Replacements in a minibinder against a bacterial chemoreceptor zinc-binding domain

The starting design was a 71-residue, three-helix minibinder set against a bacterial chemoreceptor zinc-binding domain-containing protein. Every structure and effect on binding below came from computation, not experiment.

Target: MLHSEEIKNTIGAHGIWKQRLRRAIESGNGDFTVDKIKVDHQCDFGKWLHSLSSDEKNSPHWHNIQQLHAKFHIEAARLFELATQGKQQEALDAMLIGGDFARLSGQLTMAMVKWKSTIT

Starting binder: SEEEKEAIIDKIQAQIGELNKLYKKYLKLKDPEQKEKVKKELEKLLKKIKERIRENFGEDILSEFEAMVEN

Predicted starting complex, target first:
């Protein structure tokens, strides 16, 4: 059963994952690969999202969030690939506010807030 | 109401999309004066987005949003 506190905690987990990615891009090191980043169900947010019941997955909020989250991972993989090609500054610049990475992250956050509002 | 909160979030979602389009315009411009003008439009729109979040959902949600888009 989906709970408001669960949604709040899951937003935080997404933020933690984002920070790990940023650090990996900056250092050129980390436990990431492009292929691992592309897989949206391997991060804690994705594991949670895909663990929900059939009834919860029938929600239009779930579908919208799943699509945004999948797109977020594709963009994250693109940025990490840039970093592995020696284009670390280009990847970091693309993470700036207004870029696709920040847009998807912000839209995902607000989609989760929207879903939380329907649950109490 | 729930309907009012959903409409506000939909507007915020649209504004995030507008911010993205302005950013892409900023990147394509070559004239420094035009780039600075668009940059100020970006800053103004971001302030509007943040204030809409603060007013309707509070400081905690605003802080989460800032963490997601600025870091």
């Amino acid at each position: 059963m989906l709970h408001s506190e669960e949604i709040k905690n899951t937003i935080g987990a997404h933020g933690i994952w984002k920070q790990r990615l940023r650090r990996a891009i900056e250092s050129g090191n980390g436990d990431f690969t492009v292929d691992k980043i592309k897989v949206d169900h391997q991060c804690d947010f994705g594991k949670w999202l895909h663990s929900l019941s059939s009834d919860e997955k029938n929600s239009p909020h779930w579908h919208n969030i799943q699509q945004l989250h999948a797109k977020f991972h594709i963009e994250a993989a693109r940025l990490f690939e840039l970093a592995t090609q020696g284009k670390q500054q280009e990847a970091l610049d693309a993470m700036l506010i207004g870029g696709d990475f920040a847009r998807l992250s912000g839209q995902l956050t607000m989609a989760m807030v929207k879903w939380k509002s329907t649950i109490t | 109401s729930e309907e009012e909160k959903e409409a506000i979030i939909d507007k915020i979602q649209a504004q995030i999309g507008e911010l993205n389009k302005l950013y892409k315009k900023y990147l394509k411009l070559k004239d420094p004066e035009q780039k600075e003008k668009v940059k100020k439009e970006l800053e103004k729109l971001l302030k509007k987005i943040k204030e809409r979040i603060r007013e309707n959902f509070g400081e905690d949600i605003l802080s989460e949003f800032e963490a997601m888009v600025e870091n």

Binder helix 1 lay along the target helix running from R103 to K114 and reached the loop around target I97 and G98. Helix 2 touched target I97, M110 and V113, while helix 3 extended to target I11, H14 and K18. Each mutant was built on the best design so far, called the reference.

1. E6A+D10Y+N20L. Binder E6 and D10 met target K114, and N20 hydrogen-bonded to target G98, D100 and R103. Once these replacements were made, the binder was predicted to bind far more loosely. No reliable pose emerged. Leucine cannot make asparagine's side-chain hydrogen bonds, which may have mattered, though two acidic groups also went.

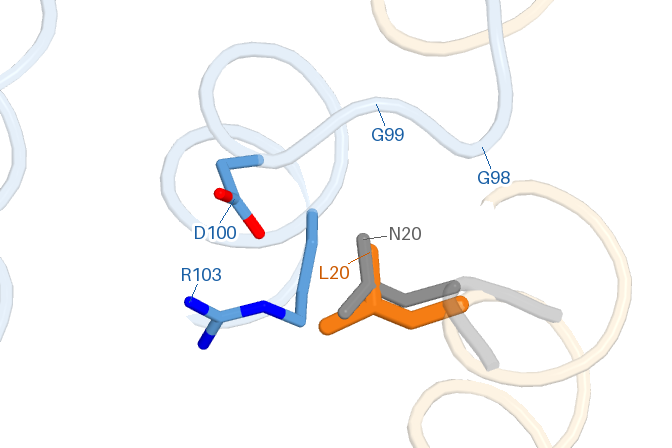
N20L overlaid on the earlier pose by target G98, D100 and R103, with the old side chain gray, the new one orange and target residues blue. These views use one predicted model apiece and draw its polar contacts as dashes; the text goes by what most predictions agree on, which may be fewer bonds.

2. E6Q+G17D+A67R. Binder E6 rested on target K114, G17 grazed target R103 and Q107, and the A67 backbone bonded to target K18. The reference was outperformed in predicted binding, and this mutant took over. Q6 added a hydrogen bond to target S117, D17 paired with target R103 and Q107, and R67 touched target G15. The added polar contacts plausibly helped, though none was tested alone.

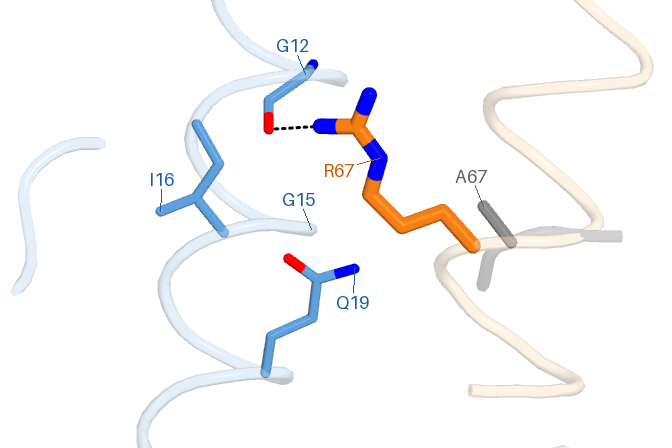
A67R near target G12, G15 and Q19.

3. I12V+F57H+D60E. Binder I12 and F57 covered target M110 and V113 respectively, and D60 formed a salt bridge with target K8. The mutant was predicted to bind far worse. It could not be placed confidently. Smaller or more polar side chains probably suited that greasy patch poorly.

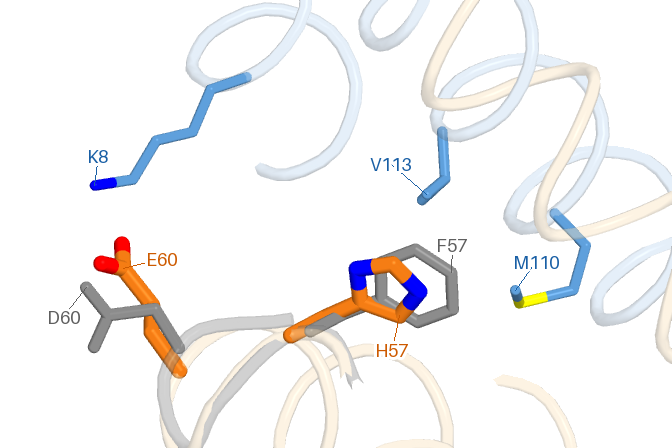
F57H+D60E overlaid on the earlier pose by target K8, M110 and V113.

4. I16S+V69R+N71W. Binder I16 lay on target R103, G106 and Q107, V69 touched target I97 and S105, and N71 made little contact. With these changes, modelled binding was looser. R69 bonded to the target backbone at I97 and A102, and W71 reached target I97, but S16 only brushed R103. Lost packing in the middle of helix 1 may have outweighed the additions.

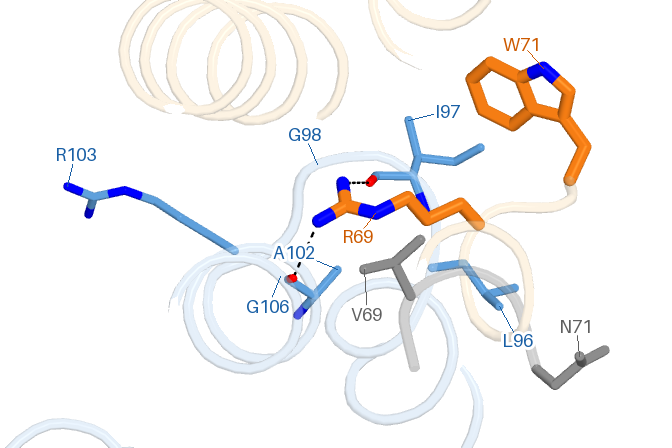
V69R+N71W near target I97 and A102, with the old binder overlaid on the new pose.

5. D60E+E64L+M68N. Binder D60 paired with target K8, E64 touched target I11, and M68 lay against target H14, G15 and S105. The reference was far surpassed in predicted binding, so all three replacements were carried forward. E60 kept the salt bridge, L64 offered target I11 a hydrophobic partner, and N68 gained hydrogen bonds to the target's I11 backbone and T109. That amide bridged two target helices, a likely contribution alongside the leucine.

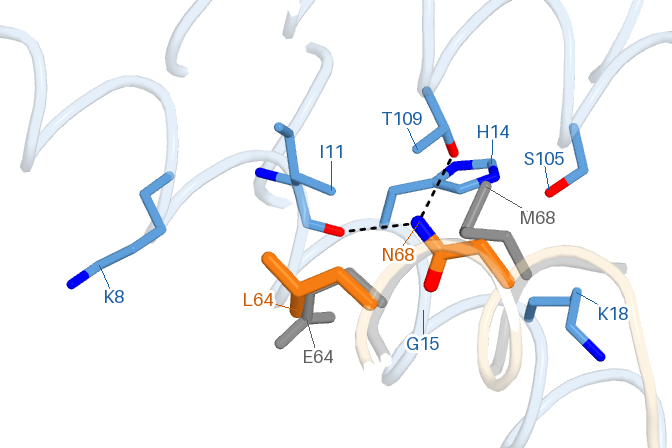
M68N+E64L near target I11, H14, S105 and T109.

6. I12Y+Y23T+N71D. Binder I12 touched target M110, Y23 covered target G98 and G99 while bonding to the D93 backbone, and N71 was barely engaged. The mutant bound far worse in the prediction. Y12 reached target G106 and the D71 backbone found target K18, but T23 kept only G98. Threonine was probably too short to span the loop, and Q6 also lost its contacts.

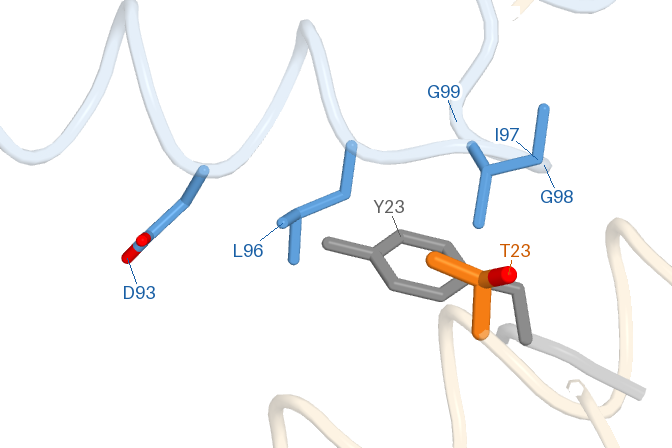
Y23T beside target D93, G98 and G99.

7. K5A+L46R+L64F. Binder K5, L46 and L64 touched target S117, I97 and I11, respectively. After these replacements, predicted binding was about as before, and the reference stayed. A5 nearly lost contact, R46 still met target I97, and F64 spread over target K8, I11 and G12. These positions seemed tolerant, although gains and losses could have cancelled.

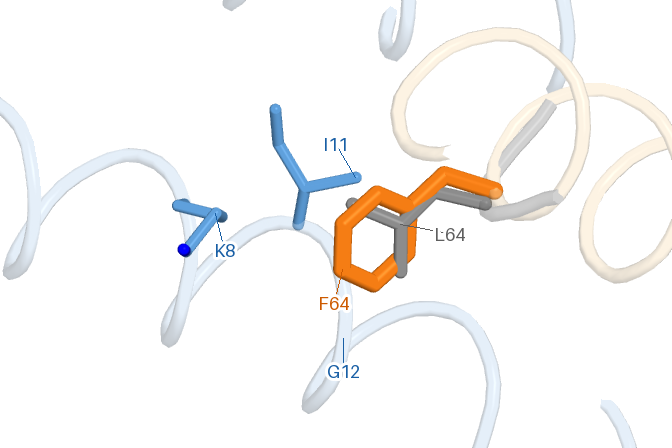
L64F against target K8, I11 and G12.

8. K5L+I12M+N20W. Binder K5 touched target S117, I12 touched target M110, and N20 bonded to target D100 and the G98 backbone. The reference remained by far the better predicted binder. L5 scarcely reached S117, M12 kept M110, and W20 retained the D100 bond but not the G98 one. Its bulk may have shifted helix 1, which lost contacts elsewhere.

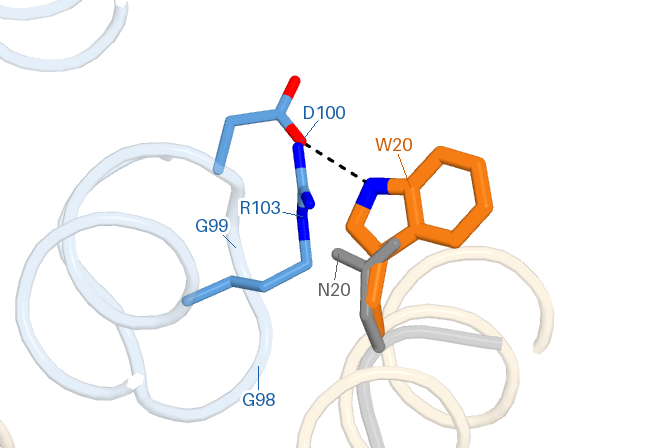
N20W beside target G98, G99, D100 and R103.

9. Y23P+L46F+I53F. Binder Y23 bonded to target D93 and covered the neighbouring loop, while L46 and I53 touched target I97 and M110, respectively. The mutant was expected to bind far worse. Both phenylalanines kept those partners, but P23 lost target D93 and G99. Proline lacks tyrosine's reach and probably also strained the helix.

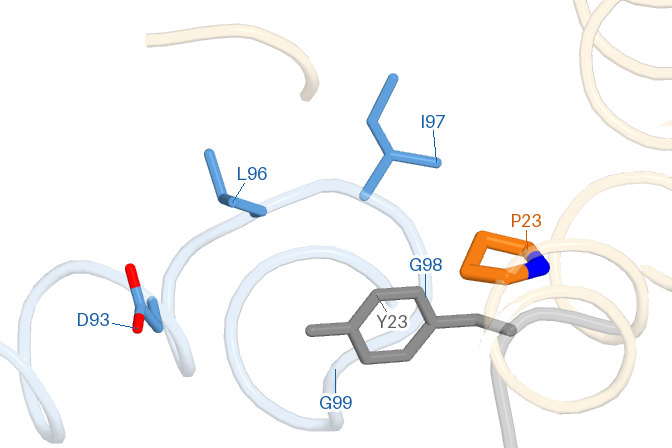
Y23P beside target D93, I97, G98 and G99.

10. Q6N+L46S+N68M. Binder Q6 bonded to target K114 and S117, L46 touched target I97, and N68 linked target I11 and T109. With this set in place, computed binding was looser. N6 and M68 lost those hydrogen bonds, and S46 hardly reached I97. This supported asparagine at 68 without isolating its effect.

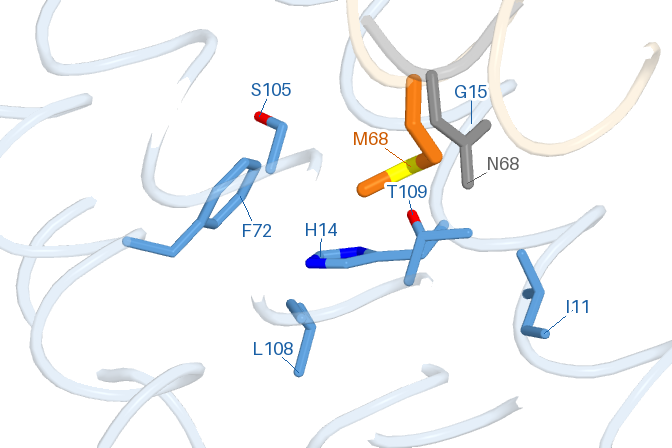
N68M among target I11, H14, S105 and T109.

11. Q13K+I16P+R67K. Binder Q13 bonded to target Q107, I16 lay across target R103, G106 and Q107, and R67 skimmed target K18 and Q19. The reference kept a large lead in predicted binding. K13 sat near the like charge of target K114, P16 retained only R103, and K67 stayed marginal. Repulsion and a mid-helix proline were both plausible causes.

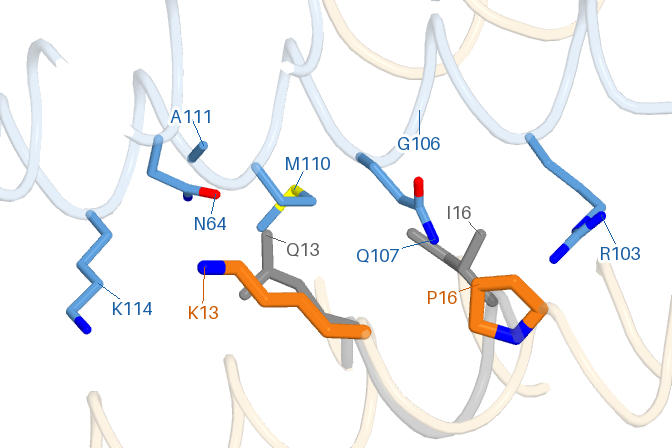
Q13K+I16P near target R103, Q107 and K114.

12. D10E+Q13M+N71H. Binder D10 formed a salt bridge with target K114, Q13 bonded to target Q107, and N71 grazed target K18 and R22. The mutant was predicted to bind about as well and was not kept. M13 lay on target Q107, M110 and A111, and the H71 backbone bonded to target K18. The salt bridges from binder positions 10 and 17 both disappeared, suggesting that neither was essential.

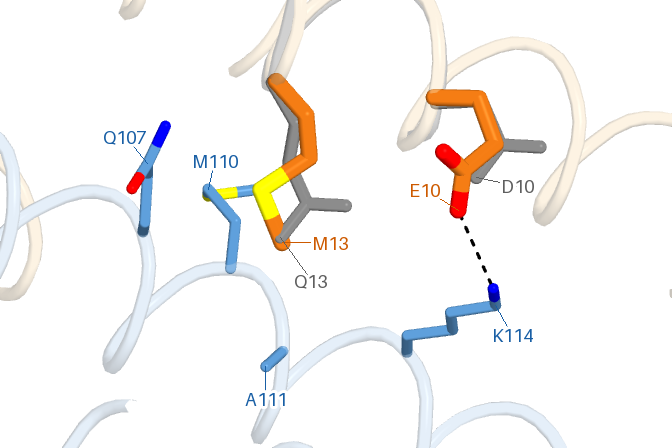
Q13M+D10E near target Q107, M110, A111 and K114.

13. I16F+N20D+F57L. Binder I16 touched target R103, G106 and Q107, N20 bonded to target G98 and D100, and F57 covered target V113. Once these were replaced, modelled binding was much looser. F16 kept its partners, but L57 barely reached V113. D20 gained a salt bridge to target R103 while sitting near the negative D100. Trading hydrogen bonds for that repulsion probably hurt.

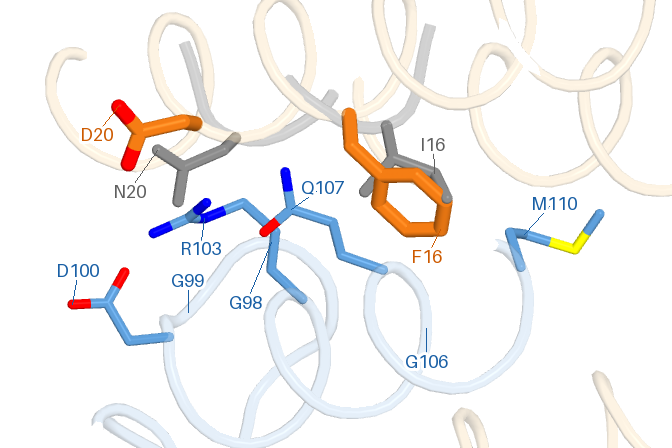
I16F+N20D near target D100, R103, G106 and Q107.

14. D10E+I16T+D17N. Binder D10 paired with target K114, I16 spanned target R103 to Q107, and D17 engaged both R103 and Q107. The reference was still the better binder in the model. E10 made no lasting contact, N17 kept only Q107, and T16 only R103. Since mutant 12 tolerated losing both salt bridges, reduced packing at 16 was the likelier cause.

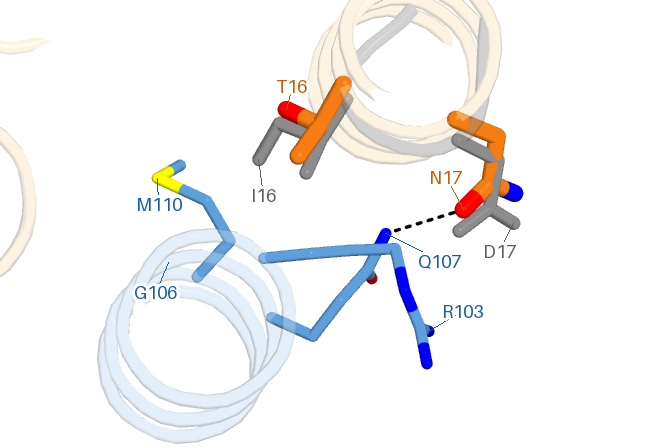
I16T+D17N near target R103, G106 and Q107.

15. E2D+K24E+N68Y. Binder E2 touched target T118, K24 paired with target D100, and N68 bonded to target I11, S105 and T109. The mutant's predicted binding was far worse. D2 barely touched the target, and E24 put a negative charge near D100. Y68 made broad contacts but lost the S105 and T109 bonds. Repulsion, the bulky ring or both could have been responsible.

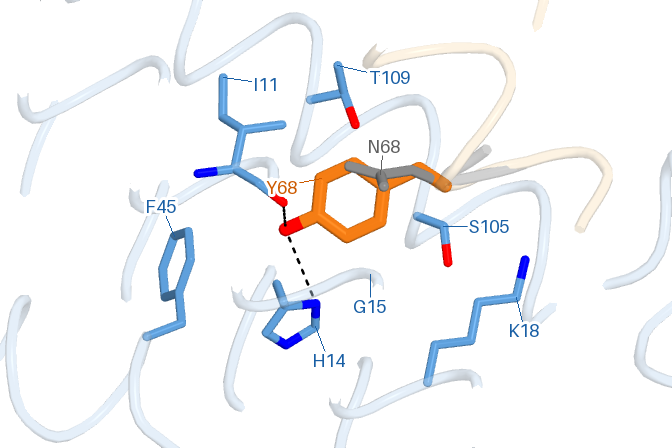
N68Y among target I11, H14, K18, S105 and T109.

16. Q13V+K24Y+F65Y. Binder Q13 bonded to target Q107, K24 paired with target D100, and F65 touched target T109 and M110. Following these replacements, expected binding was roughly unchanged, and the reference stood. V13 made little contact, Y65 kept only T109, and Y24 hydrogen-bonded to D100. A neutral donor apparently could stand in for lysine there.

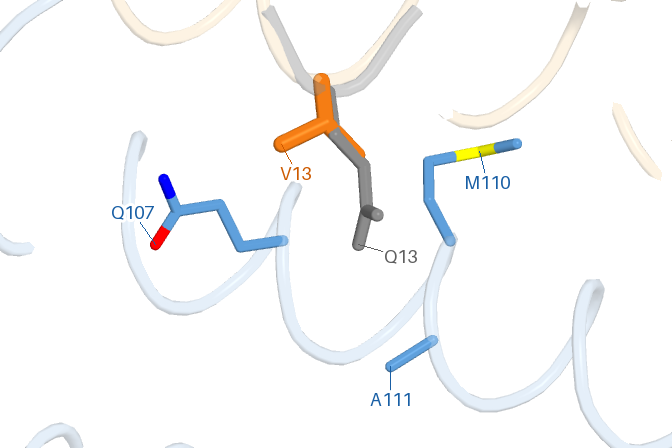
Q13V near target Q107, M110 and A111.

17. I12V+L19H+V69R. Binder I12 touched target M110, L19 covered target I97 and G98, and V69 also met I97. The reference stayed ahead in predicted binding. V12 kept M110, but H19 barely reached the loop and R69 moved to target A102. Removing two hydrophobic partners from target I97 probably cost binding.

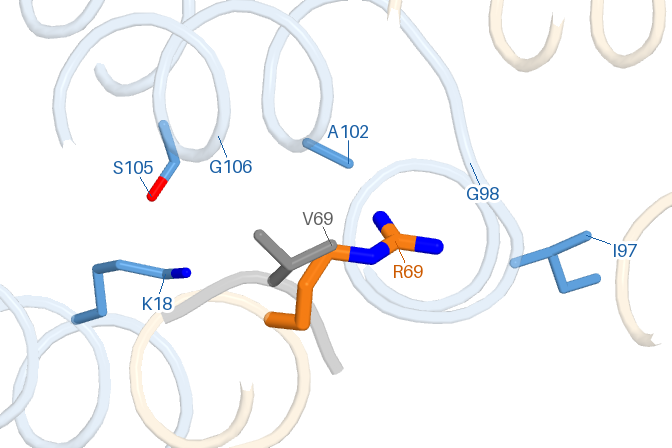
V69R near target I97 and A102.

The best design was mutant 5, carrying E6Q+G17D+D60E+E64L+A67R+M68N. It had a confidently modelled interface and was predicted to bind far better than the start.

Final binder: SEEEKQAIIDKIQAQIDELNKLYKKYLKLKDPEQKEKVKKELEKLLKKIKERIRENFGEEILSLFERNVEN

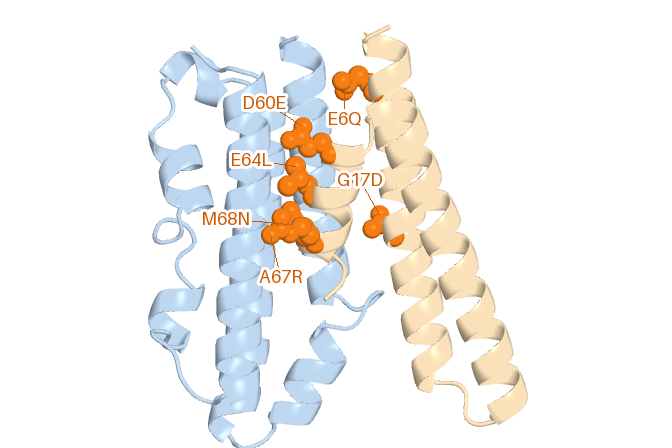
The final complex, with the target pale blue, the binder pale orange and side chains changed from the start as orange spheres.

Because replacements always came in threes, the preferences at individual positions were inferences. The predictions favored hydrophobic cover at binder I12 and F57 for target M110 and V113, at I16 for the surface around target G106, at L19 and V69 for target I97, and at 64 for target I11. They favored neutral amides at binder 20 and 68, bonding to target G98 and D100 and to target I11 and T109, respectively. Tyrosine at binder 23 suited the target loop, and a hydrogen-bond donor at 24 suited target D100.

Binder Q6 and D17 added plausibly useful polar contacts, while positions 5, 13 and 71 seemed more forgiving. The predictions disfavored acids facing target D100, lysine at binder 13 near target K114, prolines in helix 1, small polar residues at 16, and large rings at 20 or 68.